# Fitting a minibinder to a bacterial HD domain-containing protein

A methionine on one helix of a bacterial HD domain-containing protein marks the middle of this binding site. A leucine lies one turn away, charged side chains surround the pair, and a neighboring loop supplies aromatic rings. The binder is a 68-residue minibinder with three helices.

Target sequence: MTYEVYLEAARAASSTDPAHDILHVERVVQNARAILIQEGGREEIVLPAVILHELFSYPKGHPDSKRSGDMCALRAREVLESAGFPEKDMPLVLTCIRDHSFSKGVVPDTLEGRIVQDADRLDALGAIGIARTFATCVEMGTPFYQAGDPFCEHRTPDDKSYGIDHFYTKLLRLAEGMHTETARNMARERTDFMHGFLQQWRRELSI

Starting binder: SATVLKLDQIAGKFLPYLEFYAALRRLFEEENPGVPEEDSDAEFSKWIHKMMDDFFEMFDEEYRELNQ

Co-folded model of the target and the binder:
Amino acid sequence: MTYEVYLEAARAASSTDPAHDILHVERVVQNARAILIQEGGREEIVLPAVILHELFSYPKGHPDSKRSGDMCALRAREVLESAGFPEKDMPLVLTCIRDHSFSKGVVPDTLEGRIVQDADRLDALGAIGIARTFATCVEMGTPFYQAGDPFCEHRTPDDKSYGIDHFYTKLLRLAEGMHTETARNMARERTDFMHGFLQQWRRELSI
Amino acid sequence: SATVLKLDQIAGKFLPYLEFYAALRRLFEEENPGVPEEDSDAEFSKWIHKMMDDFFEMFDEEYRELNQ
């Protein structure tokens, strides 16, 4: 089975933003393949969904940014229909794409939806996740860390204010929220790397 | 439904998202020619949200029916 027509659509729609570019999509596909091998599920649903999950993205901070996944699903329907994707499976694949954008607080009802969420969330972790975190800091103009308490030991983390705080508000906790055991194990490995990164940061600050 | 069909005429299969979004803006302006310039951004946002809501309401109902 070939997914080249979906990859062509993803390449054509991709932005230069590293968090949403074609390279991100390709990494998420690899995560999804690894999860599918161990967990099962319908590859013919999951892979088109992850390939097409970045067909549209509002700029960061846009008032409508929460609707990016809805727009992705609407565009994905056009691509899927033109490629002859089975109409009986269309609701499932589009739901996987739509709910991916609203994944905070939403647990997908299907294994396929859970795999899509897990595969995408894994790309926020590890070495790539670190790079993405601080690219966002620079884009937002926020400091990397708070000088008085860099690692949130005596304050509540606020990732709108400091780059390192994002680890404590979200990234170091993502493994617990993975739906599949396979993704949880992959996330733990990437989380261990991030702990090592933070320990090195602590050493460089002499604290 | 008619708005969704017009997407084929303006989007092309693989347009970059900024070009796709600009084409949606042109469709909005063609369908709503009387909107004052100072209101245009807000009215476009409302139009897009309604289009998406209508699409997914129809889709969600179809999905529930197929899974009963």
């Amino acid at each position: 089975m070939t997914y080249e027509v979906y990859l062509e659509a993803a390449r054509a729609a991709s932005s230069t933003d590293p968090a949403h570019d074609i390279l991100h999509v390709e990494r998420v596909v690899q995560n999804a393949r690894a999860i599918l091998i161990q967990e099962g599920g319908r590859e013919e649903i999951v892979l088109p969904a992850v390939i097409l999950h970045e067909l549209f993205s509002y700029p960061k901070g846009h008032p409508d940014s929460k609707r990016s996944g809805d727009m992705c699903a609407l565009r994905a329907r056009e691509v899927l229909e033109s490629a002859g994707f089975p109409e009986k499976d269309m609701p499932l694949v589009l739901t996987c794409i739509r709910d991916h954008s609203f994944s905070k607080g939403v647990v997908p009802d299907t294994l396929e939806g859970r795999i899509v969420q897990d595969a995408d969330r894994l790309d926020a972790l590890g070495a790539i996740g670190i790079a993405r975190t601080f690219a966002t800091c620079v884009e937002m103009g926020t400091p990397f860390y708070q000088a008085g308490d860099p690692f949130c030991e005596h304050r509540t983390p606020d990732d709108k204010s400091y780059g390192i705080d994002h680890f404590y508000t979200k990234l170091l906790r993502l493994a617990e929220g993975m739906h599949t055991e396979t993704a949880r194990n992959m996330a733990r490995e990437r989380t261990d790397f991030m702990h090592g990164f933070l320990q090195q940061w602590r050493r460089e600050l002499s604290i | 439904s008619a708005t969704v069909l017009k997407l084929d005429q303006i989007a092309g299969k693989f347009l970059p998202y900024l070009e796709f979004y600009a084409a949606l803006r042109r469709l909005f302006e063609e369908e709503n020619p009387g909107v004052p310039e100072e209101d245009s951004d807000a009215e476009f946002s409302k139009w897009i949200h309604k289009m998406m809501d209508d699409f997914f309401e129809m889709f969600d109902e179809e999905y529930r029916e197929l899974n009963q």

All structures and binding outcomes described here come from computation, and none has been measured. Each variant is built from the best design so far and compared with it.

## The center of the site

Binder position 52 sits on helix 3, facing the target helix that carries M71. With the starting design as the baseline, M52Y leaves predicted affinity about where it was. The original methionine lies against target R67, D70 and M71. Tyrosine keeps these neighbors, reaches target L74 and forms a hydrogen bond to target Y58. A longer list of contacts brings no clear gain, so methionine stays.

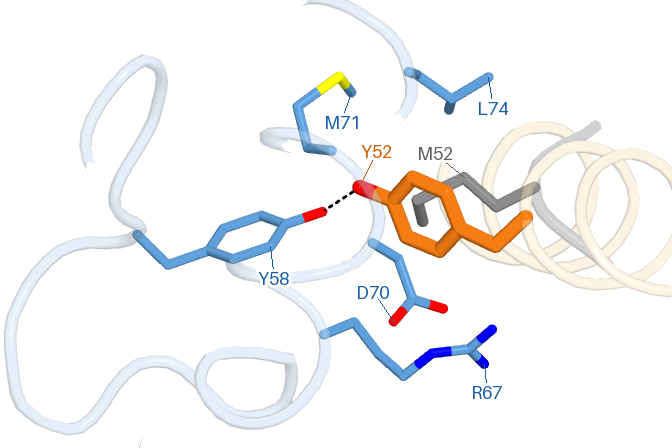
M52Y, with the old side chain in gray, the new one in orange, and target Y58, R67, D70, M71 and L74 in blue. Each close-up shows one of several predicted models, with close polar atoms joined by dashes; the description keeps to bonds found in a majority of the models.

The M52F variant is predicted to bind less tightly than the best design so far. It has no reliable modelled placement, so its contacts cannot be compared with methionine's. Phenylalanine is tyrosine without the hydroxyl, which suggests that a rigid ring carries a cost here and that tyrosine's hydrogen bond offsets it.

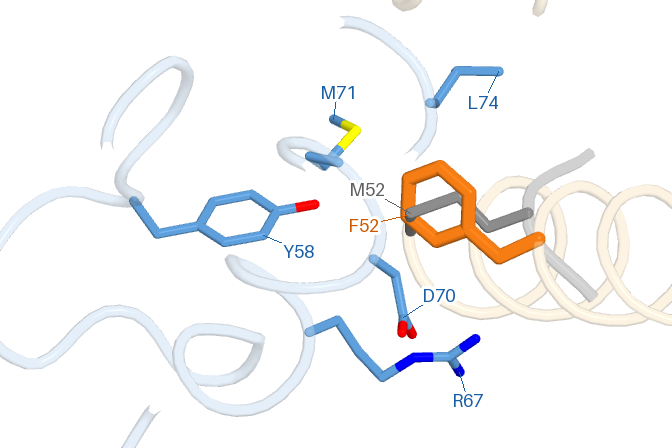
M52F beside target Y58, R67, D70, M71 and L74.

The computed affinity of M52R, set against the best design so far, comes out far behind. Here too the bound arrangement is uncertain. A plausible reason for the loss is that arginine brings a positive charge close to target R67 and the nonpolar M71, a penalty that the nearby target D70 apparently cannot repay.

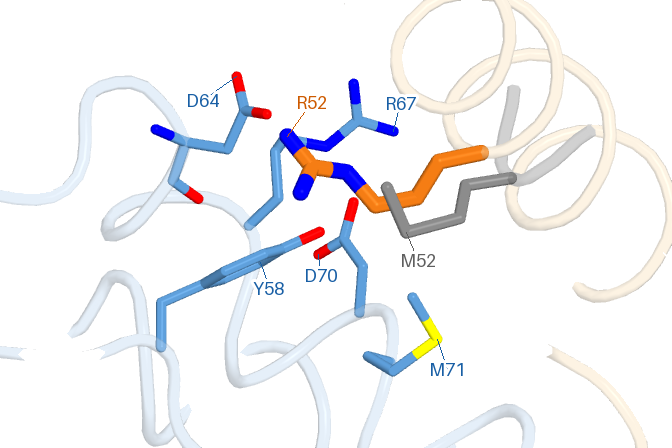
The M52R variant laid onto the earlier design's pose, with target Y58, D64, R67, D70 and M71.

For M52K, the predicted effect on binding is unfavorable, though less severe than for arginine. No trustworthy contacts are available for lysine. Both positive side chains fall behind methionine, however, which supports the inference that this spot is a poor home for a positive charge. The starting design remains in place.

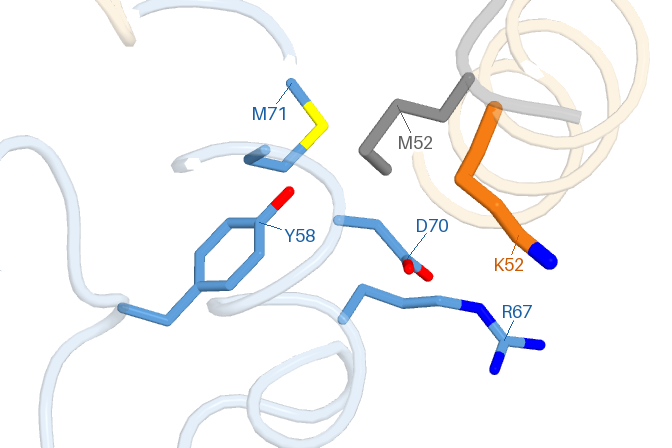
M52K near target Y58, R67, D70 and M71.

## The loop after binder helix 1

Relative to the best design so far, F14G keeps modelled affinity at baseline. In the binder's loop, F14 rests against target A9 and A12, whereas glycine only grazes target A12, A13 and R75. Removing a whole ring costs little, so either this contact contributes little or glycine's backbone freedom makes up for it. The variant is set aside.

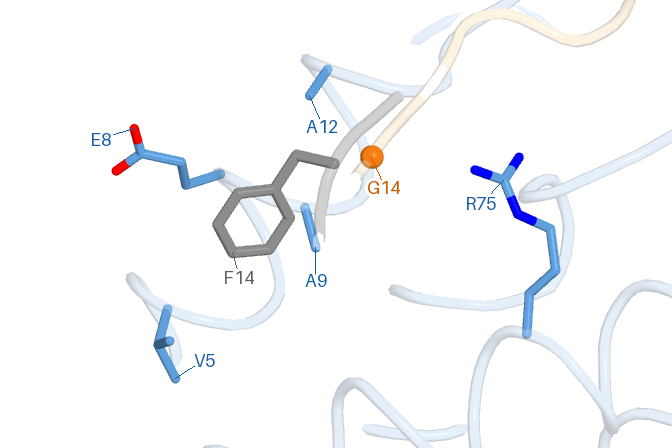
F14G with target V5, E8, A9, A12 and R75.

## The center and the adjoining target loop

The M52L variant is expected to bind more tightly than the best design so far. Leucine touches target R67, D70 and M71, just as methionine does. Elsewhere, binder H49 gains a hydrogen bond to target R67, and binder L24 loses contact with target M71.

Leucine is uncharged, smaller than the aromatic side chains and less flexible than methionine, so it may fill the same space while giving up less freedom on binding. M52L is carried forward.

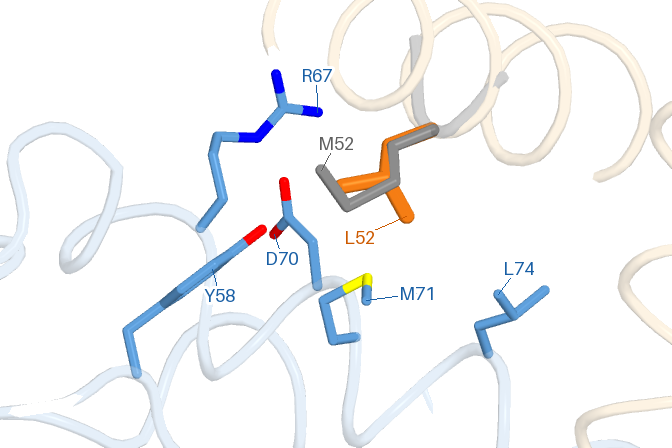
M52L among target Y58, R67, D70, M71 and L74.

On binder helix 2, Y17Q comes out ahead of the best design so far in predicted affinity. Tyrosine hydrogen-bonds to target S15 and lies against target S15, F56 and S57. Glutamine instead bonds to the backbone of target A13, E54 and S57, while nestling against target A13, L55 and F56.

An amide can both donate and accept hydrogen bonds, which suits exposed backbone, and the slimmer side chain may also fit better than the ring. Y17Q is kept.

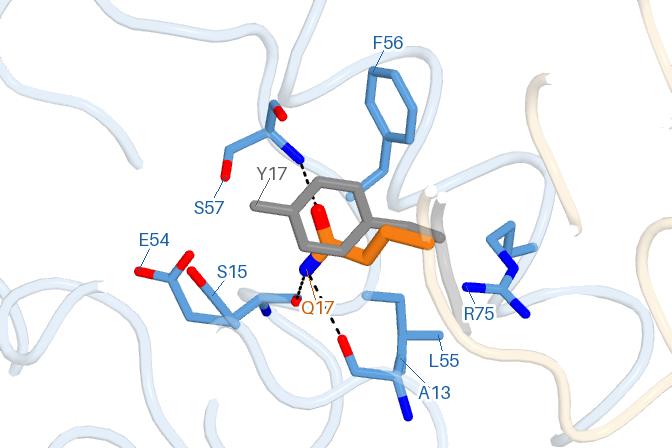
Y17Q with target A13, S15, E54, L55, F56 and S57.

## The far end of binder helix 3

The computed verdict on Y63Q is neutral. In the current design, binder Y63 touches target P91, L92 and T110 and hydrogen-bonds to target D109. Glutamine retains only the contact with P91. The ring's additional interactions at this edge therefore seem dispensable, but removing them offers no advantage, and tyrosine stays.

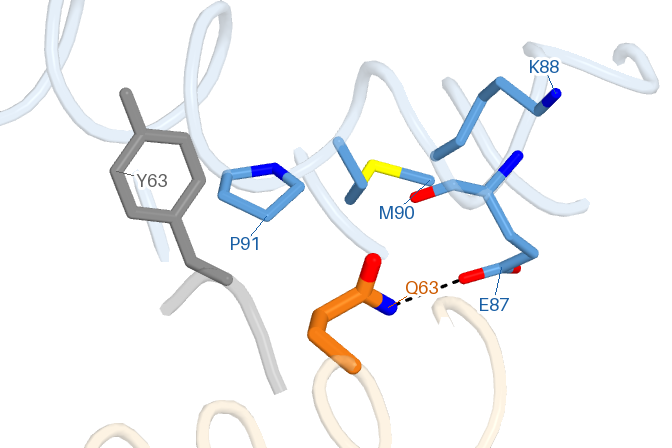
Y63Q, with the old binder laid onto the new pose, near target E87, K88, M90 and P91.

## Aromatic side chains flanking the center

Taking the best design so far as the baseline, F20Q sharply lowers predicted affinity. From helix 2, binder F20 contacts target F56, M71 and R75, bridging the aromatic loop and the central helix. The glutamine variant cannot be placed on the target with confidence. A phenyl ring offers a broad nonpolar face to such neighbors, and a polar amide probably cannot stand in for it. F20 is retained.

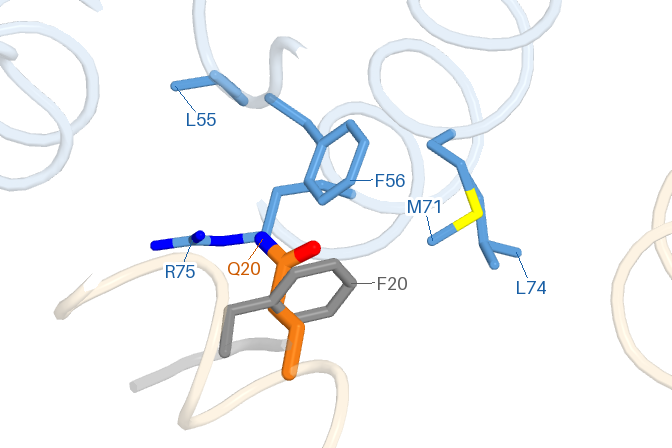
F20Q facing target L55, F56, M71, L74 and R75.

The binder's F56V variant is modelled to bind about as tightly as the best design so far. This helix 3 phenylalanine meets target D70, A73 and R98, while valine reaches only D70. Among other shifts, binder F55 picks up target A73 and binder F59 picks up target R98, so neighbors may cover for the missing ring. The replacement is not adopted.

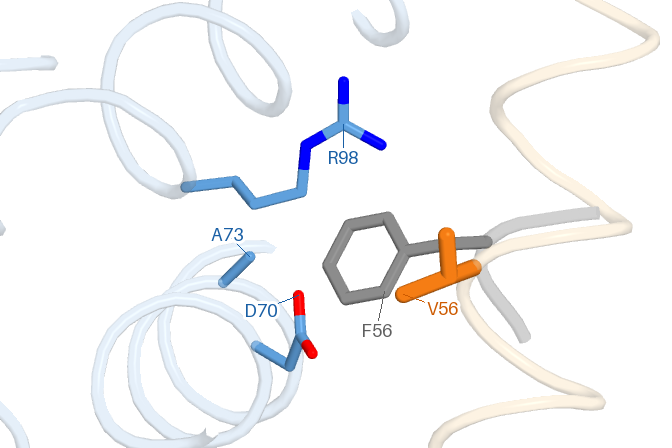
Binder F56V beside target D70, A73 and R98.

## The binder loop and the start of helix 2

Set against the best design so far, F14W+Q17I comes out even in computed affinity. Tryptophan keeps the contact of binder F14 with target A9 and adds target V5 and V79. Isoleucine preserves glutamine's packing against target A13, L55 and F56 but loses the hydrogen bonds to the backbone.

A gain at one position could hide a loss at the other, or packing alone may suffice at position 17. The paired change cannot separate these readings, and neither replacement is kept.

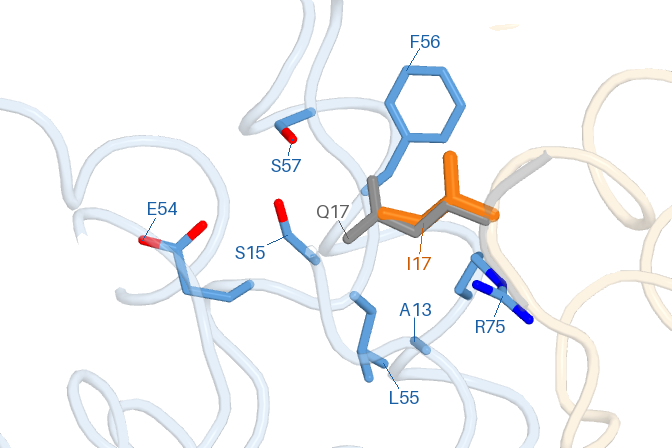
Q17I from the paired variant, with target A13, S15, E54, L55, F56 and S57.

## Along binder helix 1

For G12D, the predicted effect on binding is neutral. Glycine only brushes target E78, and aspartate finds no lasting partner. Farther away, the salt bridge from binder D60 to target R98 disappears, as does the contact of binder F59 with target R77, without an evident net cost. Glycine remains.

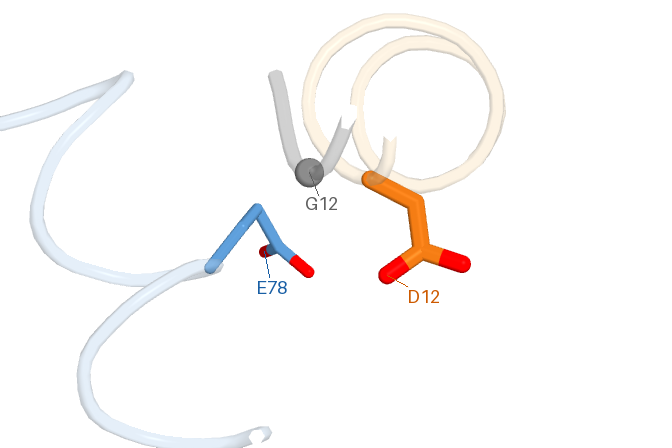
G12D near target E78.

Compared with the best design so far, L7A raises modelled affinity. Although binder L7 touches target L74 in the starting complex, neither leucine nor alanine holds a steady contact at this stage. Binder F14 gains contact with target V79, and binder D60 loses its salt bridge to target R98. These changes do not explain the improvement. L7A is carried forward.

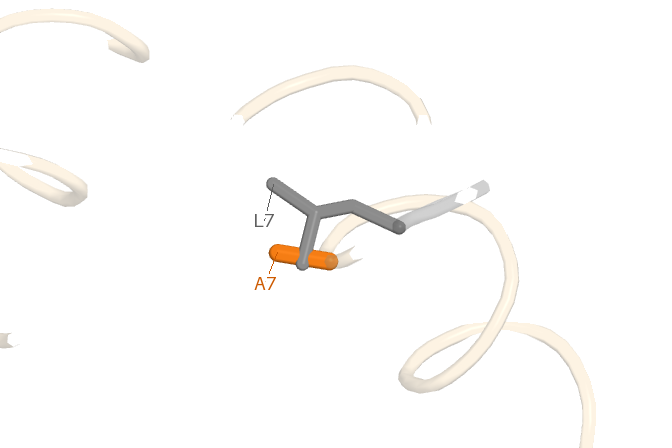
L7A, with no target residue close enough to be drawn.

The D8L variant is predicted to bind more tightly than the best design so far. Aspartate forms a salt bridge with target R77, but it also presses against the negatively charged target E78. Leucine gives up the bridge and settles against target L74 and E78.

The likely lesson is that a salt bridge must be judged together with its surroundings: relieving repulsion and adding nonpolar contact can outweigh its loss. D8L is kept.

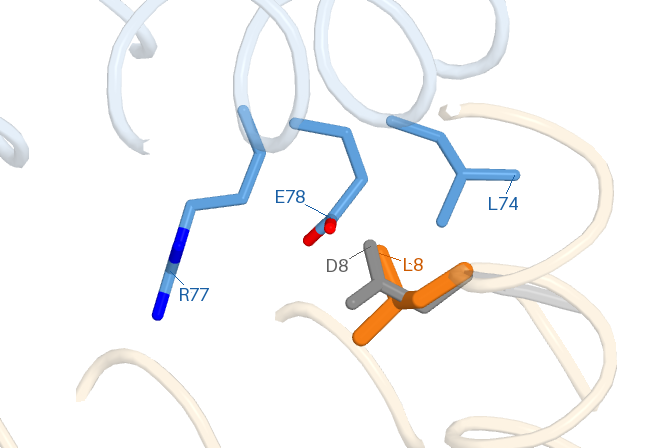
D8L against target L74, R77 and E78.

## Opposite edges of the interface

The expected affinity of F14G+F59M comes out ahead of the best design so far. In the binder loop, glycine gives up the ring's contacts with target A9 and V79 and only skims target A12 and R75. On helix 3, methionine keeps phenylalanine's contacts with target P91 and L94 but loses target M90, while binder F55 gains target A73.

F14G alone was neutral earlier, hinting that a flexible methionine suits the surface around target P91. That comparison used a different background, however, so the gain belongs to the pair. Both replacements are kept.

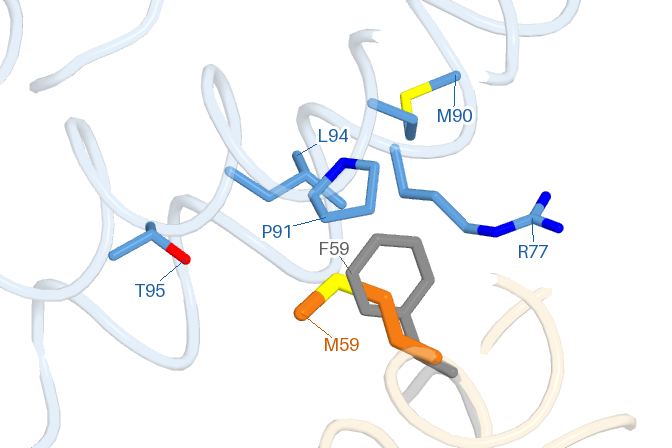
F59M from the paired variant, with target R77, M90, P91, L94 and T95.

## The interface as a whole

The best design overall is L7A+D8L+F14G+Y17Q+M52L+F59M. Its predicted binding is far better than that of the starting design, and its interface is modelled with confidence.

Final binder: SATVLKALQIAGKGLPQLEFYAALRRLFEEENPGVPEEDSDAEFSKWIHKMLDDFFEMMDEEYRELNQ

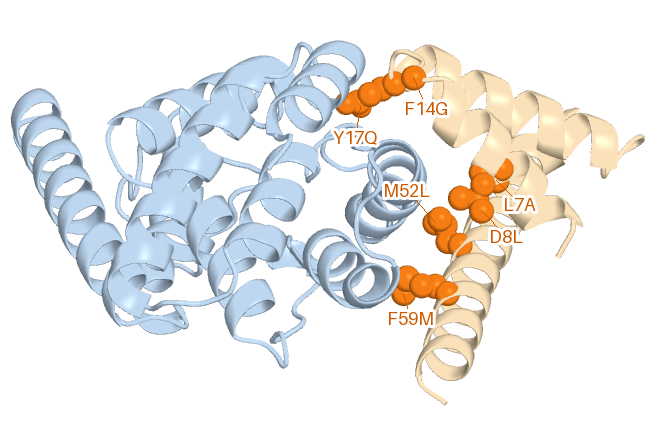
The whole final complex, with the target in pale blue, the binder in pale orange and the side chains that differ from the start as orange spheres.

The predictions favor a binder that covers target M71 and L74 with nonpolar side chains: a phenyl ring at binder position 20, a compact leucine at 52 and another leucine at 8. At position 17 they favor glutamine over tyrosine, with the amide reaching the target's backbone, although isoleucine is tolerated alongside binder W14. They also favor alanine at 7, for unclear reasons, and methionine at 59 together with glycine at 14.

Polar contacts border this core in the final model. Binder S45 and H49 hydrogen-bond to target D64, and binder D53 and E62 form salt bridges with target R67 and R77 respectively, though no variant tests these positions. Large rings at binder positions 14, 56 and 63 each appear optional. What the predictions disfavor is a positive charge or phenylalanine at binder position 52, a polar amide in place of binder F20, and an aspartate at binder position 8, beside target E78.